Side-chain changes in a minibinder against a gammaproteobacterial amidase

Target amidase sequence, possibly a single domain of the enzyme: MLVALQAGNIVARYAKLHLYDAFAIQESRRVDAGNEIAPLLEVEGMKVGLMTCYDLRFPELALAQALQGAEILVLPAAWVRGPLKEHHWSTLLAARALDTTCYMVAAGSAGNKNIGQSRIIDPFGVTIAAASEMPALIMAEVTPERVRQVRAQLPVLNNRRFAPPQLL

Starting minibinder, 82 residues: RKLFGADIDDNIHVIVNLDDPDNLAPIAIKKDKKGRLRAFALQATPEQVGVDEDSTEDEIIDANAKAFTKAVKEFLEEEARQ

The predicted pose of the binder on its target:
Amino acid sequence: MLVALQAGNIVARYAKLHLYDAFAIQESRRVDAGNEIAPLLEVEGMKVGLMTCYDLRFPELALAQALQGAEILVLPAAWVRGPLKEHHWSTLLAARALDTTCYMVAAGSAGNKNIGQSRIIDPFGVTIAAASEMPALIMAEVTPERVRQVRAQLPVLNNRRFAPPQLL
Amino acid sequence: RKLFGADIDDNIHVIVNLDDPDNLAPIAIKKDKKGRLRAFALQATPEQVGVDEDSTEDEIIDANAKAFTKAVKEFLEEEARQ
Repeated sequence: MLVALQAGNIVARYAKLHLYDAFAIQESRRVDAGNEIAPLLEVEGMKVGLMTCYDLRFPELALAQALQGAEILVLPAAWVRGPLKEHHWSTLLAARALDTTCYMVAAGSAGNKNIGQSRIIDPFGVTIAAASEMPALIMAEVTPERVRQVRAQLPVLNNRRFAPPQLL
Repeated sequence: RKLFGADIDDNIHVIVNLDDPDNLAPIAIKKDKKGRLRAFALQATPEQVGVDEDSTEDEIIDANAKAFTKAVKEFLEEEARQ
């Protein structure tokens, strides 16, 4: 469950759609999967889509949120160390930002088990803030102007030939 | 409702994970004094936030919100000194 807070109030909730049932782990034994895409959060005139962790591996969620008007995708994650996991993280984050022409704000947990490597990526797939594996706070400016500028040059959301994704 | 006492900045939107104590990577989106909208990502360990597998939902929310609010305030105060 993700929660979004504003002024000390819970303003949005997201139950994780994609439970991590992989590599001999069954998250479905501890939690129930969500059954809806979270409503977009409106933050100071920008629309924000909620994602977490394993959701990153499923392009349909990011696309569905972008089609609903998301301009920023946020992804808090504990990305556990493992073979090629840093490469998966970097590749997928850039792809999700670029495929949807959204900002991607990804916060990775640090520590012995997790890779860290938090990223803020612009709608053109360019990393504009990054951390190493060590604890850090990263920041970047986000603007609706950049989203509009990129989407004018690269209108992938308008040029689609497939129906919007639908949740099973 | 007033979660987390007076320590929470009313201008910060914070996203917190409740189901995974190892997923302690809060994100905030905040407008600064010049009207710029800025995204922040806190990369921390569970120990730095002060939560573990025994923490309640309210404790996880409180700890993440406090850690993040403090980190962003310190960042903005340091920025203002420049």

In the starting model, the binder's first strand paired with the target's N-terminal strand at Val3 and Leu5, and its third strand paired with target Ala136 to Val142. Its second strand lay against a hydrophobic surface that included target Ile72, Val74 and Val105, while the preceding loop met target Ser109 and Lys113. All structures and binding effects described here were predicted by computation, not measured in a laboratory. Each step was made on the template, the best design up to that point.

1. A39E altered a third-strand alanine that touched target Val105 and shared a backbone hydrogen bond with Ala140. The change was predicted to be tolerated but brought no gain, so the template stayed. Glutamate kept both contacts and reached target Ile72 and Val142. The extra packing may have offset the cost of placing a charge among hydrophobic groups.

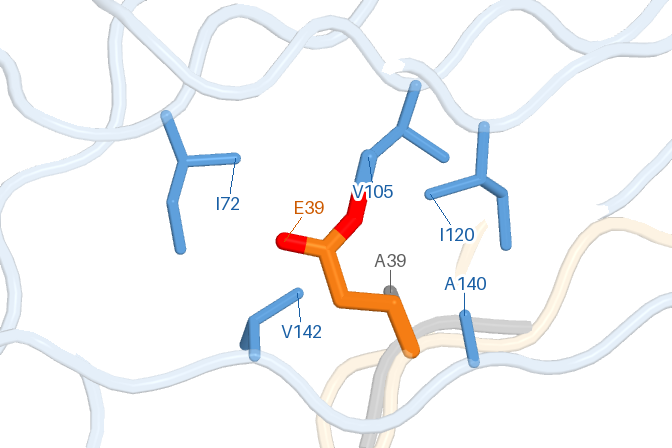
A39E, with the old side chain in gray, the new one in orange, and target Ile72, Val105, Ile120, Ala140 and Val142 in blue. In every panel, a dashed line is a polar contact in that particular model; the text follows the consensus of the predictions, so the two can differ.

2. I27H replaced a second-strand isoleucine resting on target Val74, Leu75, Pro76, Val105 and Ala107. It was predicted to be tolerated and was not carried forward. Histidine held the same neighbors and hydrogen-bonded to the backbone of target Val105 and Ala107, which perhaps compensated for burying a polar ring.

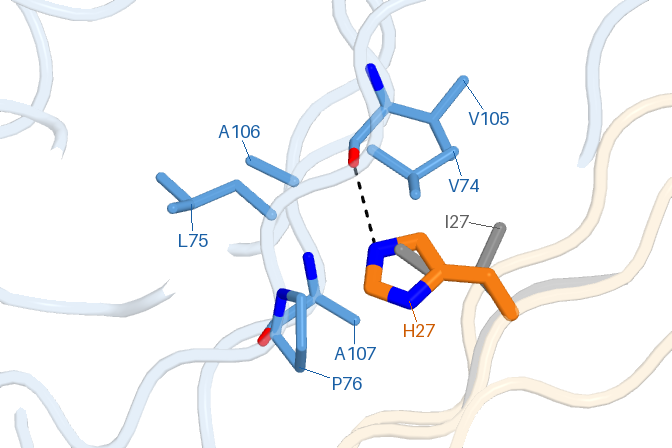
I27H beside target Val74 to Pro76 and Val105 to Ala107.

3. Binder Leu37, on the third strand, contacted target Glu44, Met46 and Val142 and paired with the Val142 backbone. The change L37M was predicted to be neutral, leaving the template unaltered. Methionine preserved these interactions and added target Val43, suggesting that either hydrophobic side chain could fill the site.

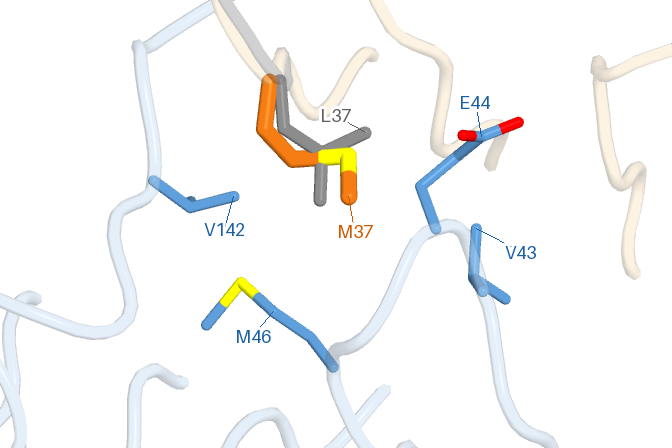
L37M with target Val43, Glu44, Met46 and Val142.

4. R36K exchanged a third-strand arginine that lay against target Glu141. The prediction was essentially unchanged, and arginine stayed. Lysine touched the same glutamate, probably serving equally well because it retained a long, positively charged side chain.

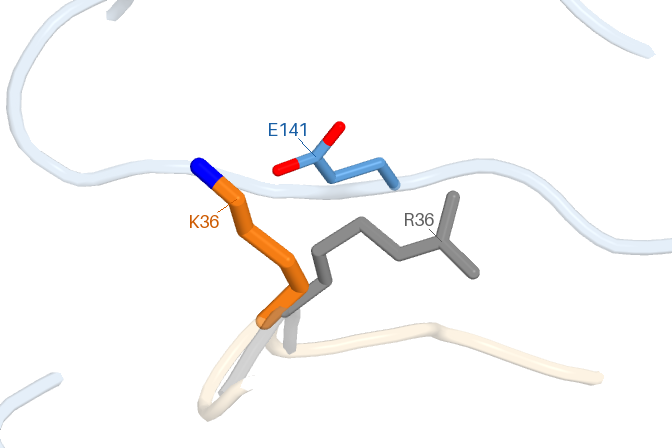
R36K next to target Glu141.

5. L24V shortened a loop residue whose backbone hydrogen-bonded to target Ser109. This change was predicted to be advantageous and entered the template. Valine kept that bond, and the backbone of binder Asp19 gained one to target Arg30. Since the direct contact was unchanged, the branched valine may have acted through the shape of the loop.

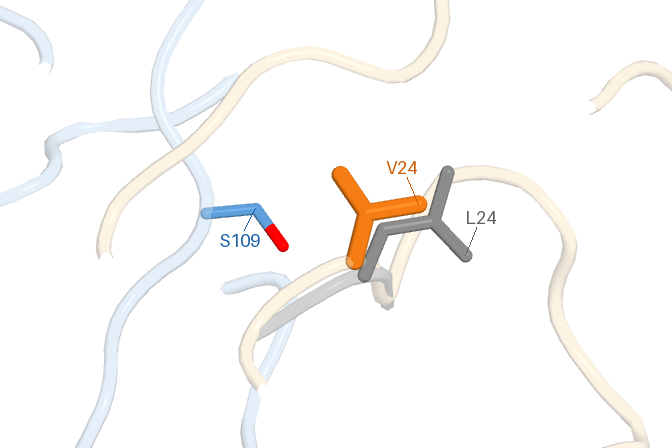
L24V near target Ser109.

6. R38Y put an aromatic ring in place of a third-strand arginine that leaned on target Met139. It was predicted to be damaging and was discarded. Tyrosine touched target Met139, Ala140 and Glu141, while binder Asp19 lost contact with target Val31. Broader packing possibly failed to replace a positive charge near the target's acidic Glu141.

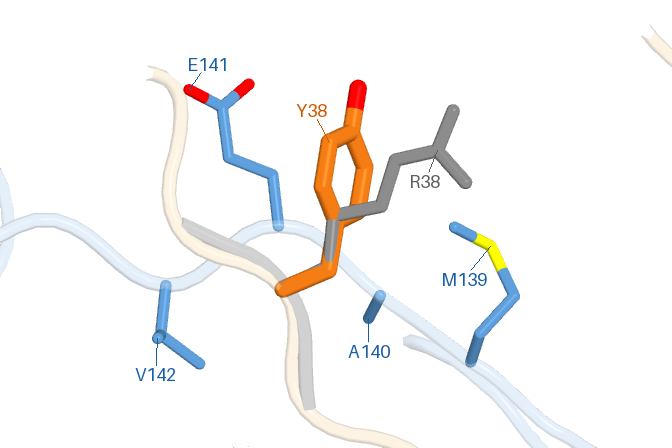
R38Y alongside target Met139 to Val142.

7. L3N changed a leucine in the binder's N-terminal loop that only grazed target Gly8. Asparagine was predicted to be tolerated but was not adopted. Binder Asn3 and Phe4 formed backbone hydrogen bonds with target Gly8, and Phe4 reached target Ile10. These gains may have been cancelled as binder Asp19 approached the like-charged target Glu27 and binder Asn23 lost its bond to target Ala77.

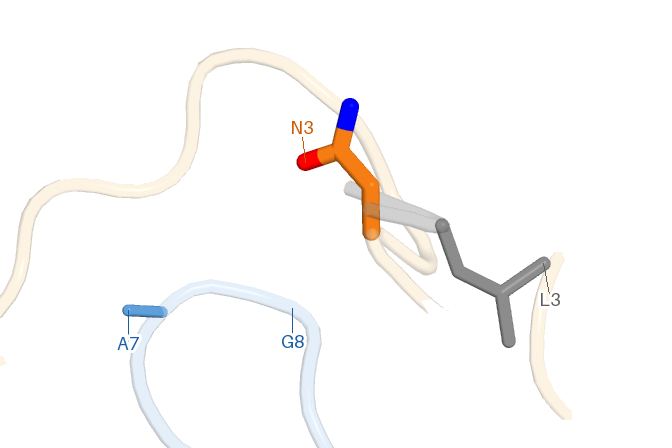
L3N with target Ala7 and Gly8.

8. D22R and V24Y were made together in the loop before the second strand. Both old residues bonded through their backbones to target Ser109, and the aspartate formed a salt bridge with target Lys113. The pair was predicted to be damaging and was dropped. Tyrosine kept its backbone bond, but arginine found no stable partner. Charge reversal beside the lysine was a plausible cause, although the two changes were not separated.

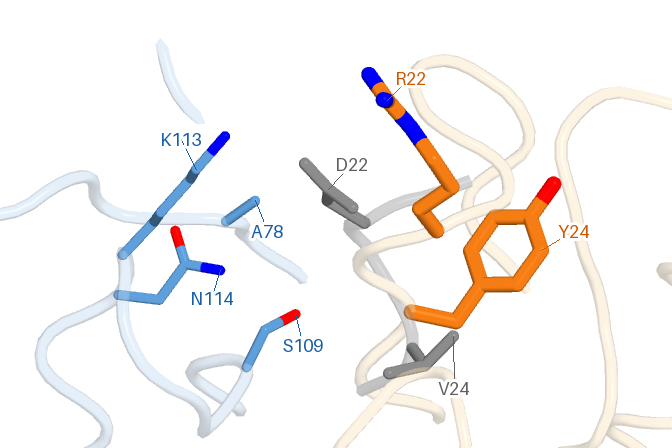
D22R and V24Y with target Ala78, Ser109, Lys113 and Asn114.

9. F4Y and L18S altered two binder loops. The phenylalanine had touched target Leu5 and Gly8, while the leucine lay against target Met1 and Val3 and bonded to the Met1 backbone. Together the changes were predicted to be advantageous, and both joined the template. Tyrosine stayed on target Leu5, serine retained just the backbone bond, and binder Asn23 gained a hydrogen bond to the target Pro76 backbone. Other contacts disappeared, including that of binder Asp19 with target Arg30, so the benefit had no clear explanation and could not be assigned to either change.

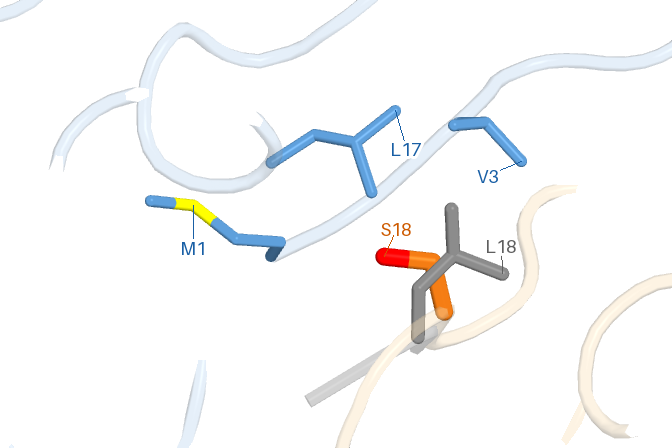
L18S with target Met1, Val3 and Leu17.

10. K2R and D19N replaced a loop lysine touching target Gly8 and a loop aspartate that contacted target Met1 and bonded to its backbone. The combination was predicted to be tolerated, and the template stood. Arginine brushed target Gly8 and Asn9, and asparagine preserved the hydrogen bond, which apparently did not require a charge.

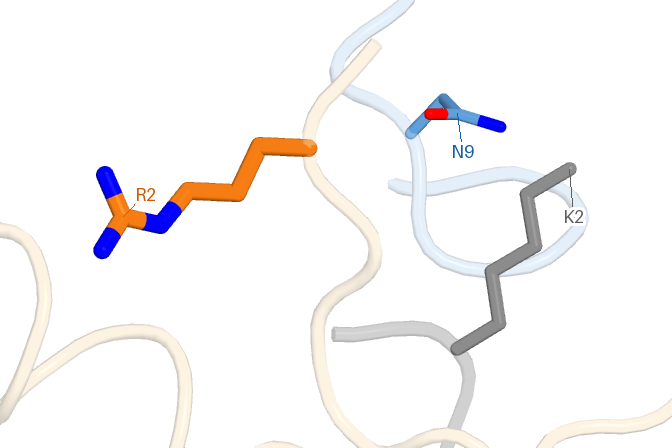
K2R near target Asn9, with the old binder superimposed on the new pose.

11. I12L changed a first-strand residue in only marginal contact with target Leu5, Gln6 and Ala7. Predicted to be neutral, it was not retained. Leucine remained just as peripheral, which probably explained why exchanging isomers mattered little.

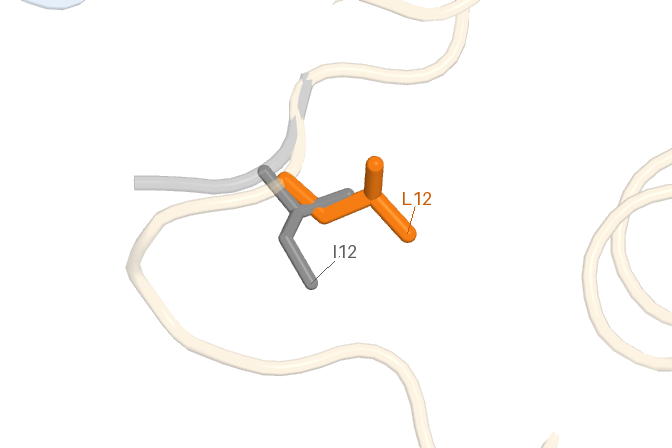
I12L, with no target residue near enough to be drawn.

12. K2L and F75Y changed the loop lysine beside target Gly8 and a helix phenylalanine resting on target Leu137 and Met139. The pair was predicted to be tolerated without displacing the template. Leucine scarcely reached the glycine, while tyrosine kept both hydrophobic partners, presumably because the aromatic ring was conserved.

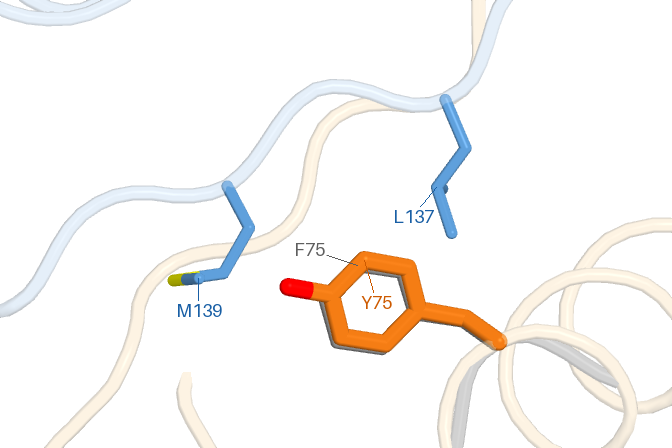
F75Y against target Leu137 and Met139.

13. K31A removed a second-strand lysine that packed against target Glu44 and formed a salt bridge with it. This was predicted to be tolerated, though the template kept lysine. Alanine still touched the glutamate, so the salt bridge seemed to contribute little, as is common when water competes for the charges.

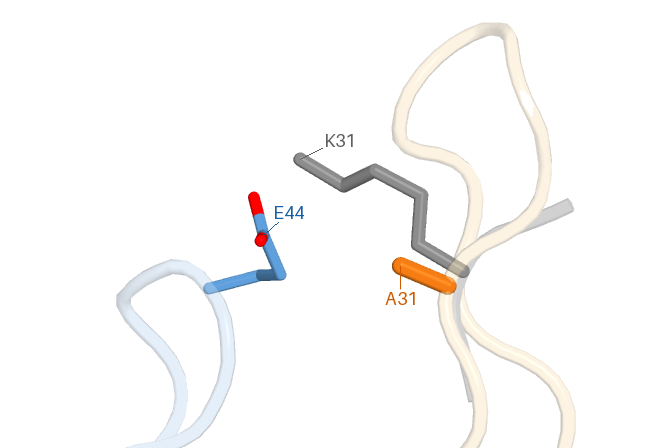
K31A beside target Glu44.

14. F68I replaced a helix phenylalanine that lay at the limit of contact with target Leu137. Isoleucine was predicted to be advantageous and was carried forward. It too only skimmed that leucine, but binder Leu3 and Ile15 gained contacts with target Gly8 and Leu41, respectively. Each had also appeared in neutral steps, so the contacts did not explain the gain. Better packing within the binder was one possibility.

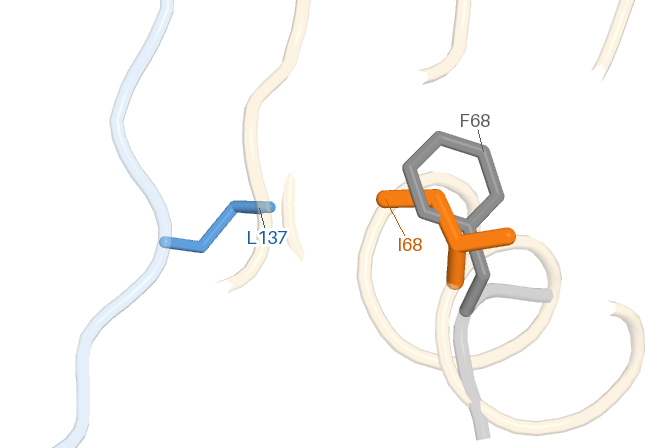
F68I near target Leu137.

15. V16Y and I29Y enlarged residues on the first and second strands. The valine had paired with the backbone of target Val3, and the isoleucine had sat among target Val43, Val48 and Ile72. The step was predicted to be damaging and was set aside. Binder Tyr16 kept the pairing and reached target Leu5, while binder Tyr29 traded target Val48 for Val74. Binder Asp10 and His13 lost hydrogen bonds to target Gln6, suggesting that one or both rings disturbed the fit.

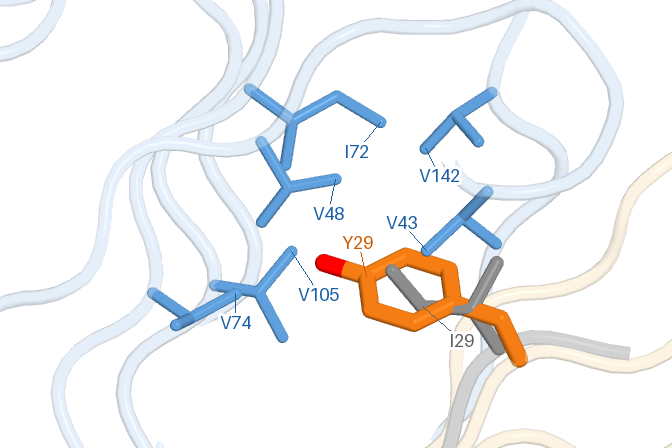
I29Y among target Val43, Val48, Ile72, Val74, Val105 and Val142.

16. A25N and I68W changed a loop alanine lying on target Ala107 and Gly108 and the helix isoleucine near target Leu137. They were predicted to be damaging together, and neither was kept. Asparagine added hydrogen bonds to target Ala77, Ala107 and Ser109, but tryptophan made no lasting target contact. Binder His13 and Asn23 lost bonds to target Gln6 and Pro76, respectively. Crowding at either position may have outweighed the new bonds.

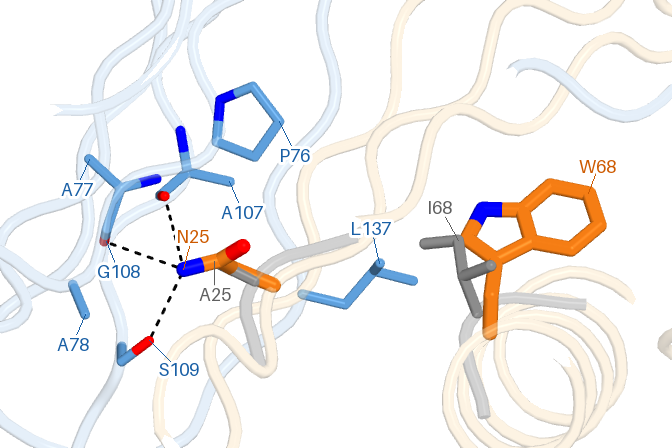
A25N and I68W with target Pro76 to Ala78, Ala107 to Ser109, and Leu137.

The best design was the template from step 14, carrying F4Y, L18S, L24V and F68I. It was predicted to be far better than the start, and its interface was modelled with confidence.

Final sequence: RKLYGADIDDNIHVIVNSDDPDNVAPIAIKKDKKGRLRAFALQATPEQVGVDEDSTEDEIIDANAKAITKAVKEFLEEEARQ

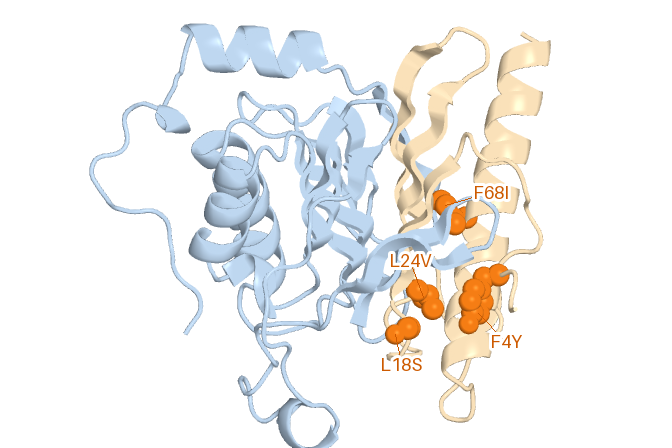
The final complex, with the target in pale blue, the binder in pale orange, and side chains that differ from the start as orange spheres.

The predictions favored a binder that paired its backbone with both ends of the target chain, through binder positions 14, 16 and 18 and positions 37, 39, 41 and 43. Binder Ile15, Ile27, Ile29 and Leu37 covered the hydrophobic surface, binder Phe40 and Phe75 lay on target Leu137 and Met139, and binder Gln43, which was never varied, supplied a network of hydrogen bonds. Histidine at 27, methionine at 37 and tyrosine at 75 were accommodated, and the charge at 31 appeared dispensable.

Elsewhere in the binder, the predictions favored valine at 24, isoleucine at 68, arginine over tyrosine at 38, and Tyr4 together with Ser18. Evidence from paired changes also supported keeping an acidic residue at 22 facing target Lys113, a small one at 25, and aliphatic ones at 16 and 29. The main thing to avoid was added bulk: every step that put tyrosine or tryptophan in place of a nonaromatic residue was predicted to be damaging, even when it created new contacts.